# A nanobody against an Altiarchaeales DUF424 protein

The binder covers a surface made mostly of β-strands, flanked by short helices and loops, on a DUF424 domain-containing protein from unclassified Candidatus Altiarchaeales. It is a 126-residue nanobody that reaches this surface with its CDR1 and CDR3 loops.

Target sequence: MVYTKIHRSGGEVLLAVCDKEIVGEKLGDKDLVLEVKESFYKGDLIGIDEAIGLMENATIVNMVGNRIVAAAVDAGIITEKNTMEISGVKHAQIAFMI

Starting binder sequence: QVQLQESGGGLVQAGGSLTLSCAVSGLSFFYQLRGWFRQAPGKEREFVAAINLEDDSTYYTDSVKGRFTISRDNAKNTVFLQMNSLKPEDTAVYYCAAGIGFGTYATSNPRMYNYWGQGTQVTVSS

Predicted starting complex, target first:
Amino acid sequence: MVYTKIHRSGGEVLLAVCDKEIVGEKLGDKDLVLEVKESFYKGDLIGIDEAIGLMENATIVNMVGNRIVAAAVDAGIITEKNTMEISGVKHAQIAFMI
Amino acid sequence: QVQLQESGGGLVQAGGSLTLSCAVSGLSFFYQLRGWFRQAPGKEREFVAAINLEDDSTYYTDSVKGRFTISRDNAKNTVFLQMNSLKPEDTAVYYCAAGIGFGTYATSNPRMYNYWGQGTQVTVSS
Repeated sequence: MVYTKIHRSGGEVLLAVCDKEIVGEKLGDKDLVLEVKESFYKGDLIGIDEAIGLMENATIVNMVGNRIVAAAVDAGIITEKNTMEISGVKHAQIAFMI
Repeated sequence: QVQLQESGGGLVQAGGSLTLSCAVSGLSFFYQLRGWFRQAPGKEREFVAAINLEDDSTYYTDSVKGRFTISRDNAKNTVFLQMNSLKPEDTAVYYCAAGIGFGTYATSNPRMYNYWGQGTQVTVSS
């Protein structure tokens, strides 16, 4: 299960996705922190396959979590080259050119 | 079409000041993170300063703290870097960039920035 939140502005659609267990966490150490902010990520709680399907309609996808990132790679939405990692947690941000 | 355009670079004596501007057009509202990076010849691009337009929080690399100030225009499409007490080691091409992300990892990581300007040269002579 993953949290998904759709953000809309003009013709742009941003899908924010994170693995359920990491929402609201601050990943990293005291010097370098990635915030998994609830206001940005905490929307609907859905299955990973459903979340991958929602990416079809997004112009920007921002994802955090080892499960959702692995699924997005397996689905061909992103490549391993597109992924980053902090404290053992993978994340990616992709803007699709439409 | 997204455009980020830097201006205000030039040649200045050590101890002097410059103000860089970054005019932004065509950028979706989601890109609330604005940053300045710099690259000297033969070196990697390095983080200088960032502002989050959502809450006006600011971030600086240690070597510029107290000398540089990042700010933004109320019109919300222009970001400034005020550079005071300039030193020869500040000589670089300065790039503005726009991204999405929260926390110090995101603000200082160039891979979190999706759009970049062409850069403006700052040269500080001794």

All structures and effects here are computed predictions, judged at the interface rather than measured. Numbering runs sequentially along each chain, without an antibody scheme. Every swap is in the binder, and each design is compared with the parent sequence, the best one so far.

## CDR1 and the CDR3 contacts

Y31S and G103E, placed together in the parent sequence, shift predicted binding very unfavorably. In the parent, Y31 rests on target I60 and G103 just grazes target V33 and E35. The variant cannot be placed reliably, so neither swap can be singled out.

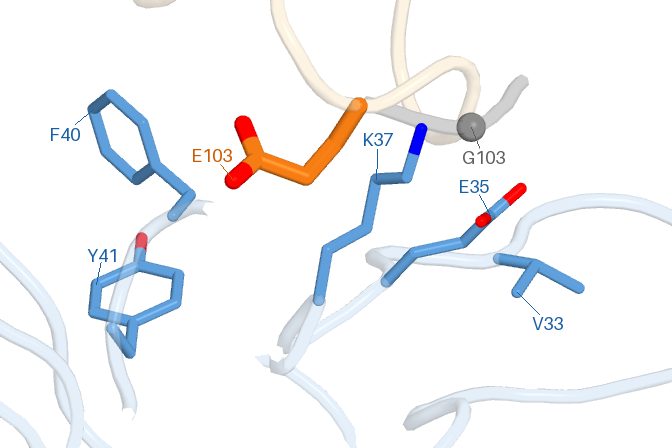
G103E overlaid on the parent pose near target V33, E35 and F40, with the old side chain gray, the new one orange and target residues blue. Throughout, dashed lines are the polar contacts of just the one model drawn; the text goes by what most predictions agree on, which may be fewer bonds.

The next design makes the swap Y105V, and predicted binding declines steeply. Tyrosine lies against target L32, V33, L34, I86 and H91, with hydrogen bonds to H91 and the V33 backbone. Valine only skims L32 through L34 and the pose moves, suggesting that it is too short for this largely hydrophobic patch.

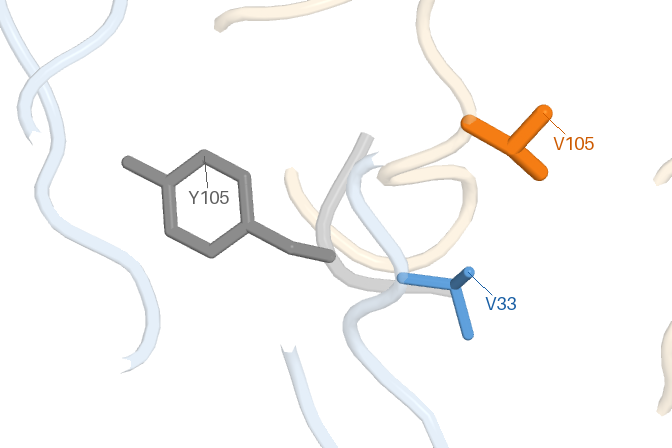
Y105V near target V33, with the old binder overlaid on the new pose.

For R111K with N114K, the model expects binding to fall. K111 keeps arginine's contact with target M84 but loses its hydrogen bonds to the K81 and T83 backbone. K114 trades a hydrogen bond to target Q93 for contact with A95. A new salt bridge from binder D55 to target K37 apparently does not compensate.

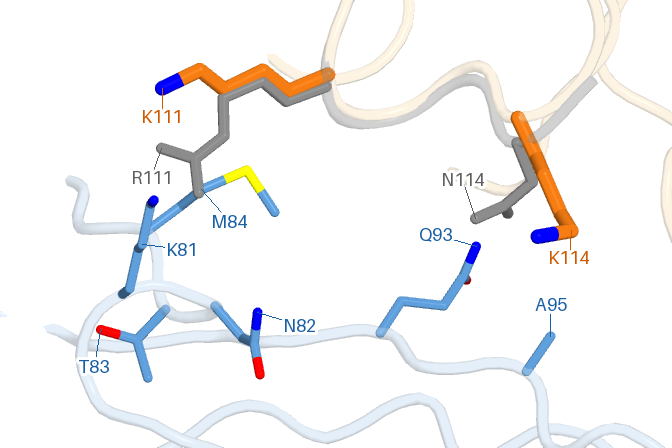
R111K and N114K near target K81, T83, M84, Q93 and A95.

In predicted binding, S28L is neither a clear gain nor a clear loss. Leucine gives up serine's contact with target E12, while binder F29 picks up target G10. The two changes may roughly cancel.

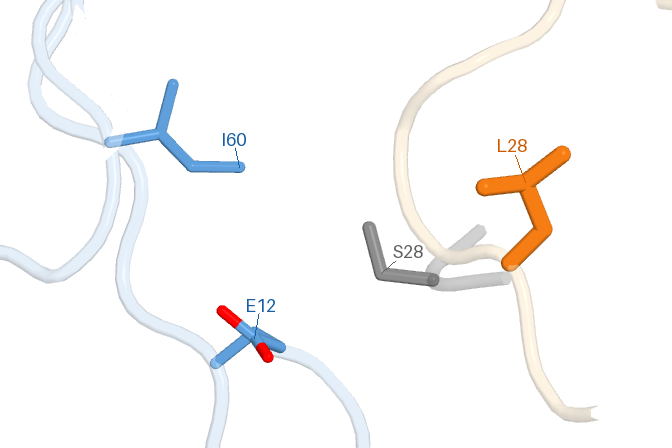
S28L near target E12 and I60.

F102E and Y105E together move modelled binding far in the unfavorable direction. The parent's F102 lies against target E35, K37 and F40, and Y105 covers the patch around L34. With both rings replaced by carboxylates, no dependable pose emerges, plausibly because charged groups suit these nonpolar contacts poorly.

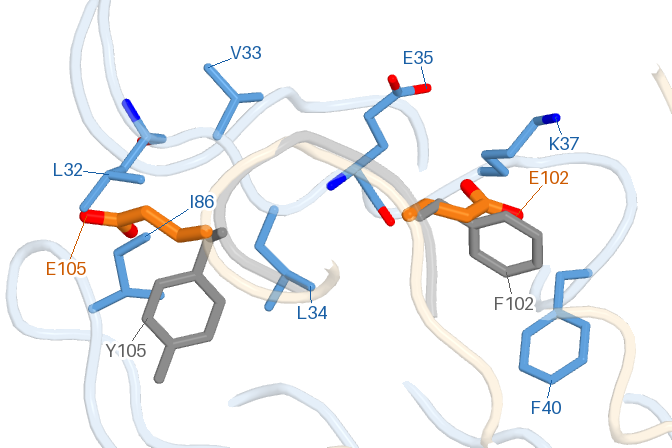
F102E and Y105E overlaid on the parent pose near target L34, E35, F40 and I86.

## Around target S9, K37 and I60

The binder takes the swap F29G, and the predicted outcome is an improvement. Phenylalanine hardly reaches target S9, whereas glycine hydrogen-bonds to it through the backbone. Glycine's flexibility may let the loop settle closer. Binder R111 also gains a bond to the backbone of target N82. F29G is carried forward in the parent sequence.

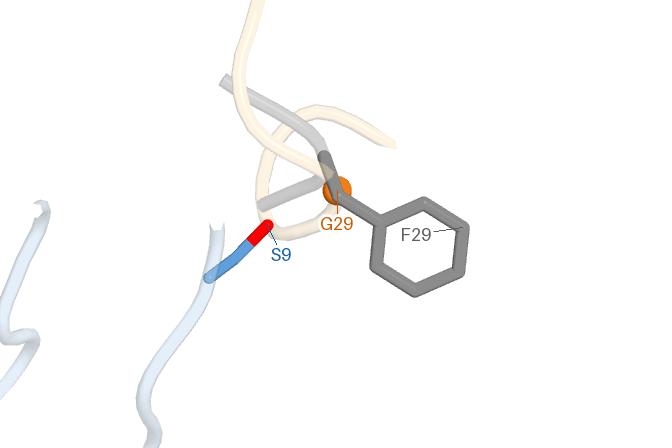
F29G beside target S9.

With F102E alone, binding is expected to drop. Glutamate forms a salt bridge with target K37 but loses the ring's contacts with E35 and F40, along with the backbone bond to E35. Binder T104 and Y105 also lose hydrogen bonds. An exposed charge pair seems a poor exchange for that arrangement.

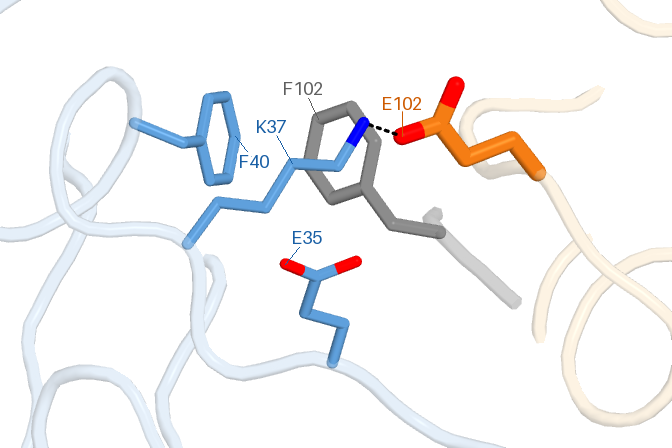
F102E near target E35, K37 and F40.

F30T with N114I is a predicted step backward. F30 spreads across target H7, R8, S9, E12, V13, L14 and I60, of which threonine keeps only H7. I114 gains contact with target I60 and Q93. The lost aromatic coverage is a likely cause, though neither swap is tested alone.

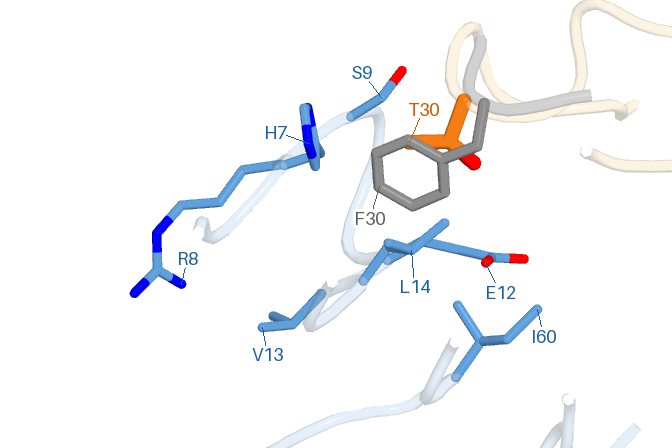
F30T near target H7, S9, E12, L14 and I60.

## CDR3 along target D31 to F40 and K81 to A95

Putting T104V and Y105F into the parent sequence shifts predicted binding sharply for the worse. T104 hydrogen-bonds to the backbone of target D31 and V33, and Y105 to V33 and H91. Each swap removes a hydroxyl, and both new residues make only glancing contact around L34. Even their backbone bonds disappear, suggesting that the loop has come loose.

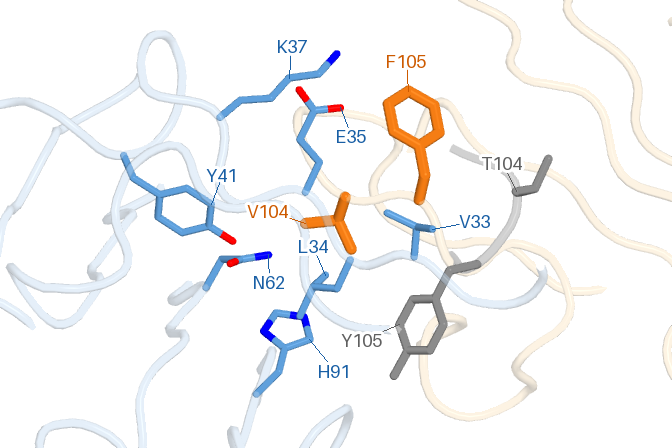
T104V and Y105F near target V33, L34 and H91, with the old binder overlaid on the new pose.

R111K is now made alone, and predicted binding declines. Lysine still touches target M84 but drops the hydrogen bonds to the K81 and N82 backbone. Since the charge is unchanged, arginine's branched hydrogen-bonding tip probably makes the difference.

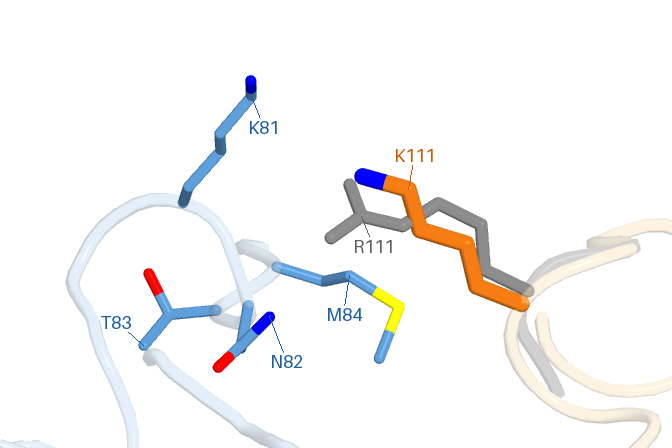
R111K near target K81, N82, T83 and M84.

For G103Y, the model expects a large fall in binding. Where glycine scarcely meets the target, tyrosine reaches L34 and F40 and hydrogen-bonds to H91. However, the pose shifts, binder I100 leaves target F40, and F102 loses target E35. The added ring appears to displace its neighbors.

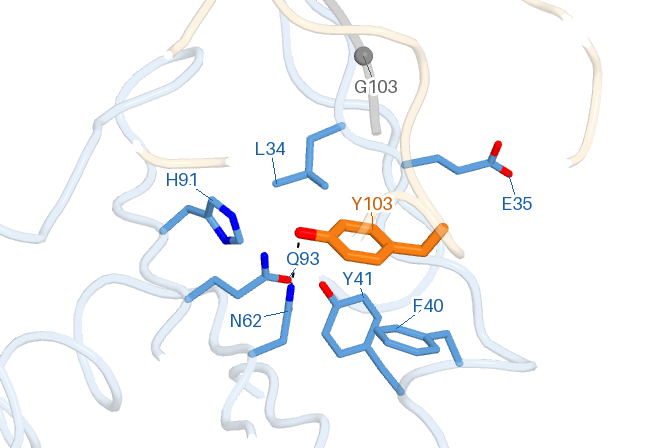
G103Y near target L34, F40 and H91, with the old binder overlaid on the new pose.

N114K alone is a large step backward in modelled binding. In this parent, asparagine only brushes target Q93 and A95, and lysine only brushes A95. Binder M112 loses a backbone bond to Q93, but the contacts do not explain so large a drop.

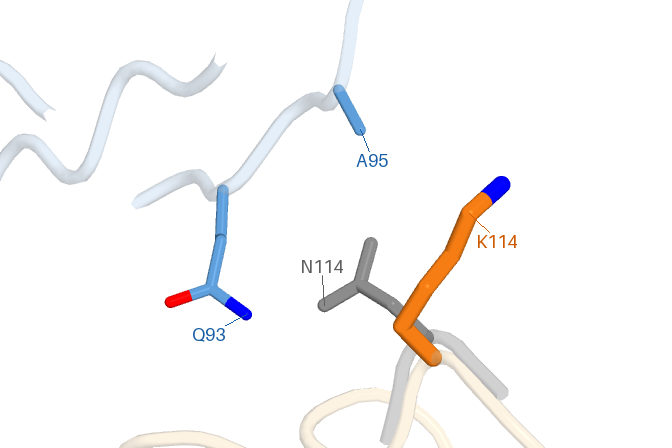
N114K near target Q93 and A95.

F102L and N114D together shift predicted binding strongly downward. Leucine keeps target F40 but loses E35 and K37, and binder I100 comes off F40. Aspartate gains a hydrogen bond to target Q93. Looser packing may be responsible, but the two effects cannot be separated.

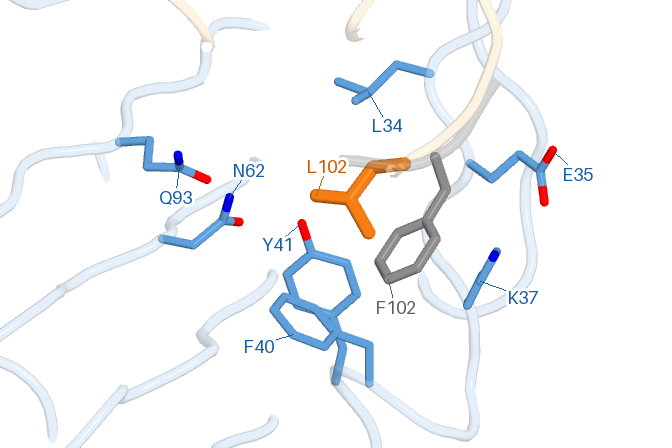
F102L near target E35, K37 and F40.

The next design pairs F102L with N114K, and the predicted result is a steep decline. Here leucine keeps K37, F40 and the backbone bond to E35 on the target. K114 meets target I60 and A95, while binder F30 loses R8, E12 and I60. N114K alone also fares very poorly, so this says little about leucine.

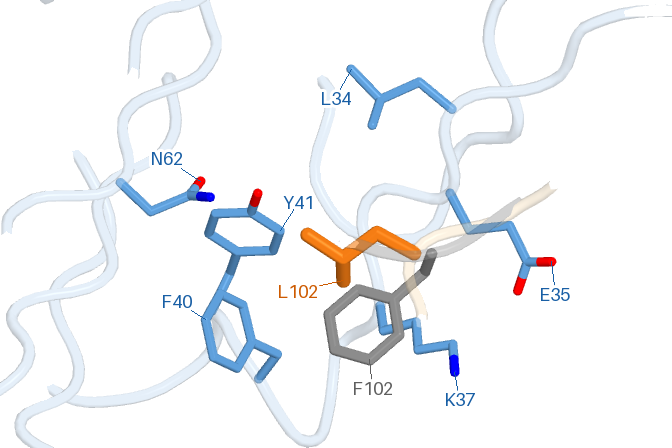
F102L near target L34, E35, K37 and F40.

With F102P and G103Y, binding is expected to fall a long way. Proline, which has no backbone NH to donate, makes no lasting target contact. Y103 again occupies target L34 and F40, and binder T104 loses hydrogen bonds to D31 and V33. G103Y is similarly costly alone, leaving proline's share unclear.

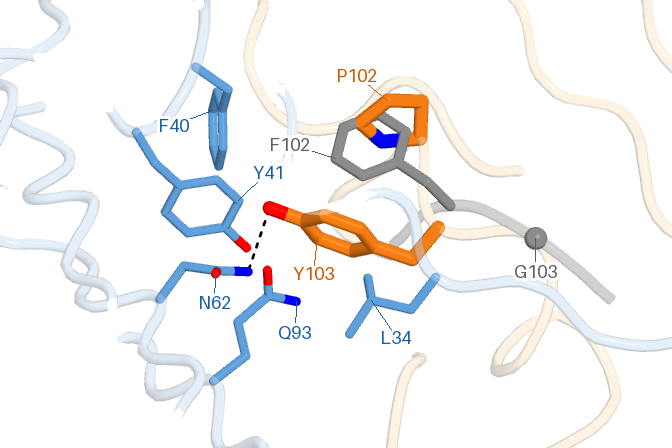
F102P and G103Y near target L34 and F40, with the old binder overlaid on the new pose.

G103A is a major predicted setback relative to the parent sequence. Alanine just grazes target L34, yet binder I100 loses F40 and F102 loses E35, as with tyrosine. If even a methyl group does this, the loop probably needs glycine's small size or backbone freedom.

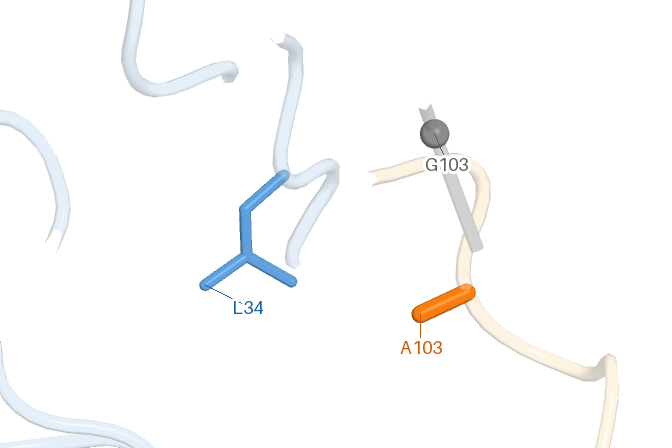
G103A near target L34, with the old binder overlaid on the new pose.

Y105F by itself moves predicted binding very unfavorably. Phenylalanine keeps target L34 and H91 but loses L32, V33, I86 and the hydrogen bonds. Binder F102 also leaves target E35. A ring alone seems insufficient, and tyrosine's extra reach or polarity may help seat it.

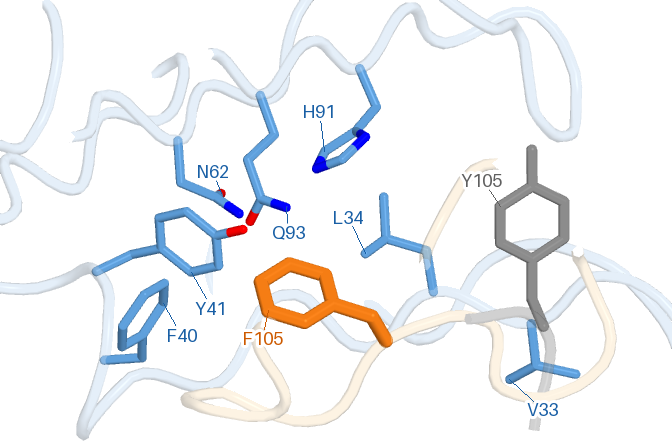
Y105F near target V33, L34 and H91, with the old binder overlaid on the new pose.

I100M and Y105S enter together, and modelled binding declines sharply. Methionine keeps target I60 and Q93 but loses F40. Serine hydrogen-bonds to the V33 backbone but leaves the ring's patch uncovered, and the pose shifts. This fits the other small replacement at 105, although I100M may contribute.

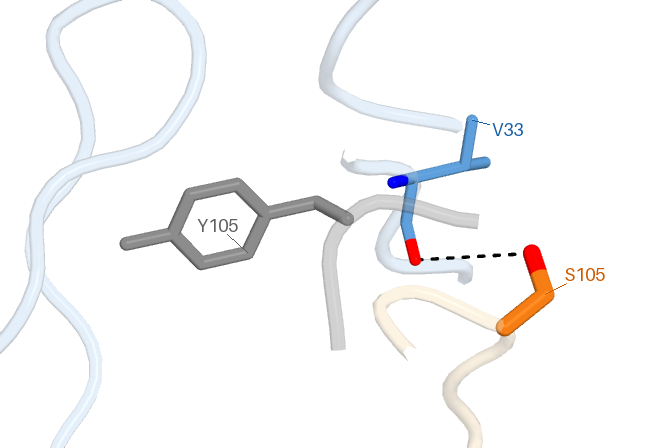
Y105S near target V33, with the old binder overlaid on the new pose.

For S28A with Y105W, the model expects binding to rise. Alanine keeps serine's contact with target E12. Tryptophan retains tyrosine's packing and its backbone bond to target V33, and extends to M84, while binder M112 gains target H91. The side-chain hydrogen bond to H91 is gone, so a broader ring may make up for it, though neither swap is isolated. Both are kept.

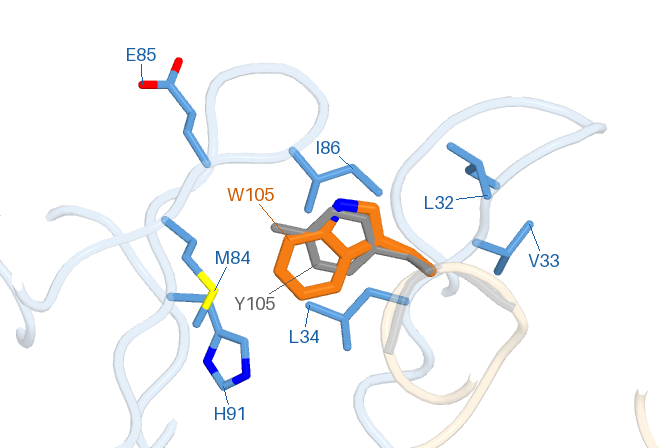
Y105W among target L32, V33, L34, M84, I86 and H91.

## The whole interface

The best design carries S28A, F29G and Y105W. It is predicted to bind better than the starting sequence, with a confidently modelled interface.

Final binder sequence: QVQLQESGGGLVQAGGSLTLSCAVSGLAGFYQLRGWFRQAPGKEREFVAAINLEDDSTYYTDSVKGRFTISRDNAKNTVFLQMNSLKPEDTAVYYCAAGIGFGTWATSNPRMYNYWGQGTQVTVSS

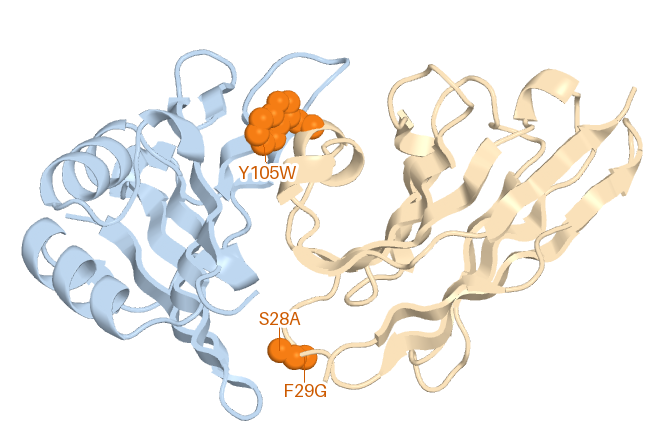
The final complex, with the target pale blue, the binder pale orange and side chains that differ from the start as orange spheres.

The predictions favor a CDR3 that follows the target's V33 to E35 strand through backbone hydrogen bonds from binder positions 102, 104 and 105. Position 105 prefers a large aromatic, tyrosine or tryptophan, over target L32, L34, I86 and H91. Phenylalanine suits 102 beside target K37 and F40, and glycine suits 103. I100 and T104 stay in place, though each is only changed in combination. Further along, arginine at 111 reaches the backbone around target K81, and no design that replaces N114 comes out ahead.

In CDR1, the predictions favor glycine at 29 beside target S9 and, less certainly, phenylalanine at 30 across H7, L14 and I60. Position 28 looks tolerant.

They disfavor smaller side chains at 105, even phenylalanine, along with glutamate at 102, added bulk at 103, and lysine at 111 or 114. A new salt bridge or hydrogen bond is not expected to help if it unseats CDR3 from the target strand.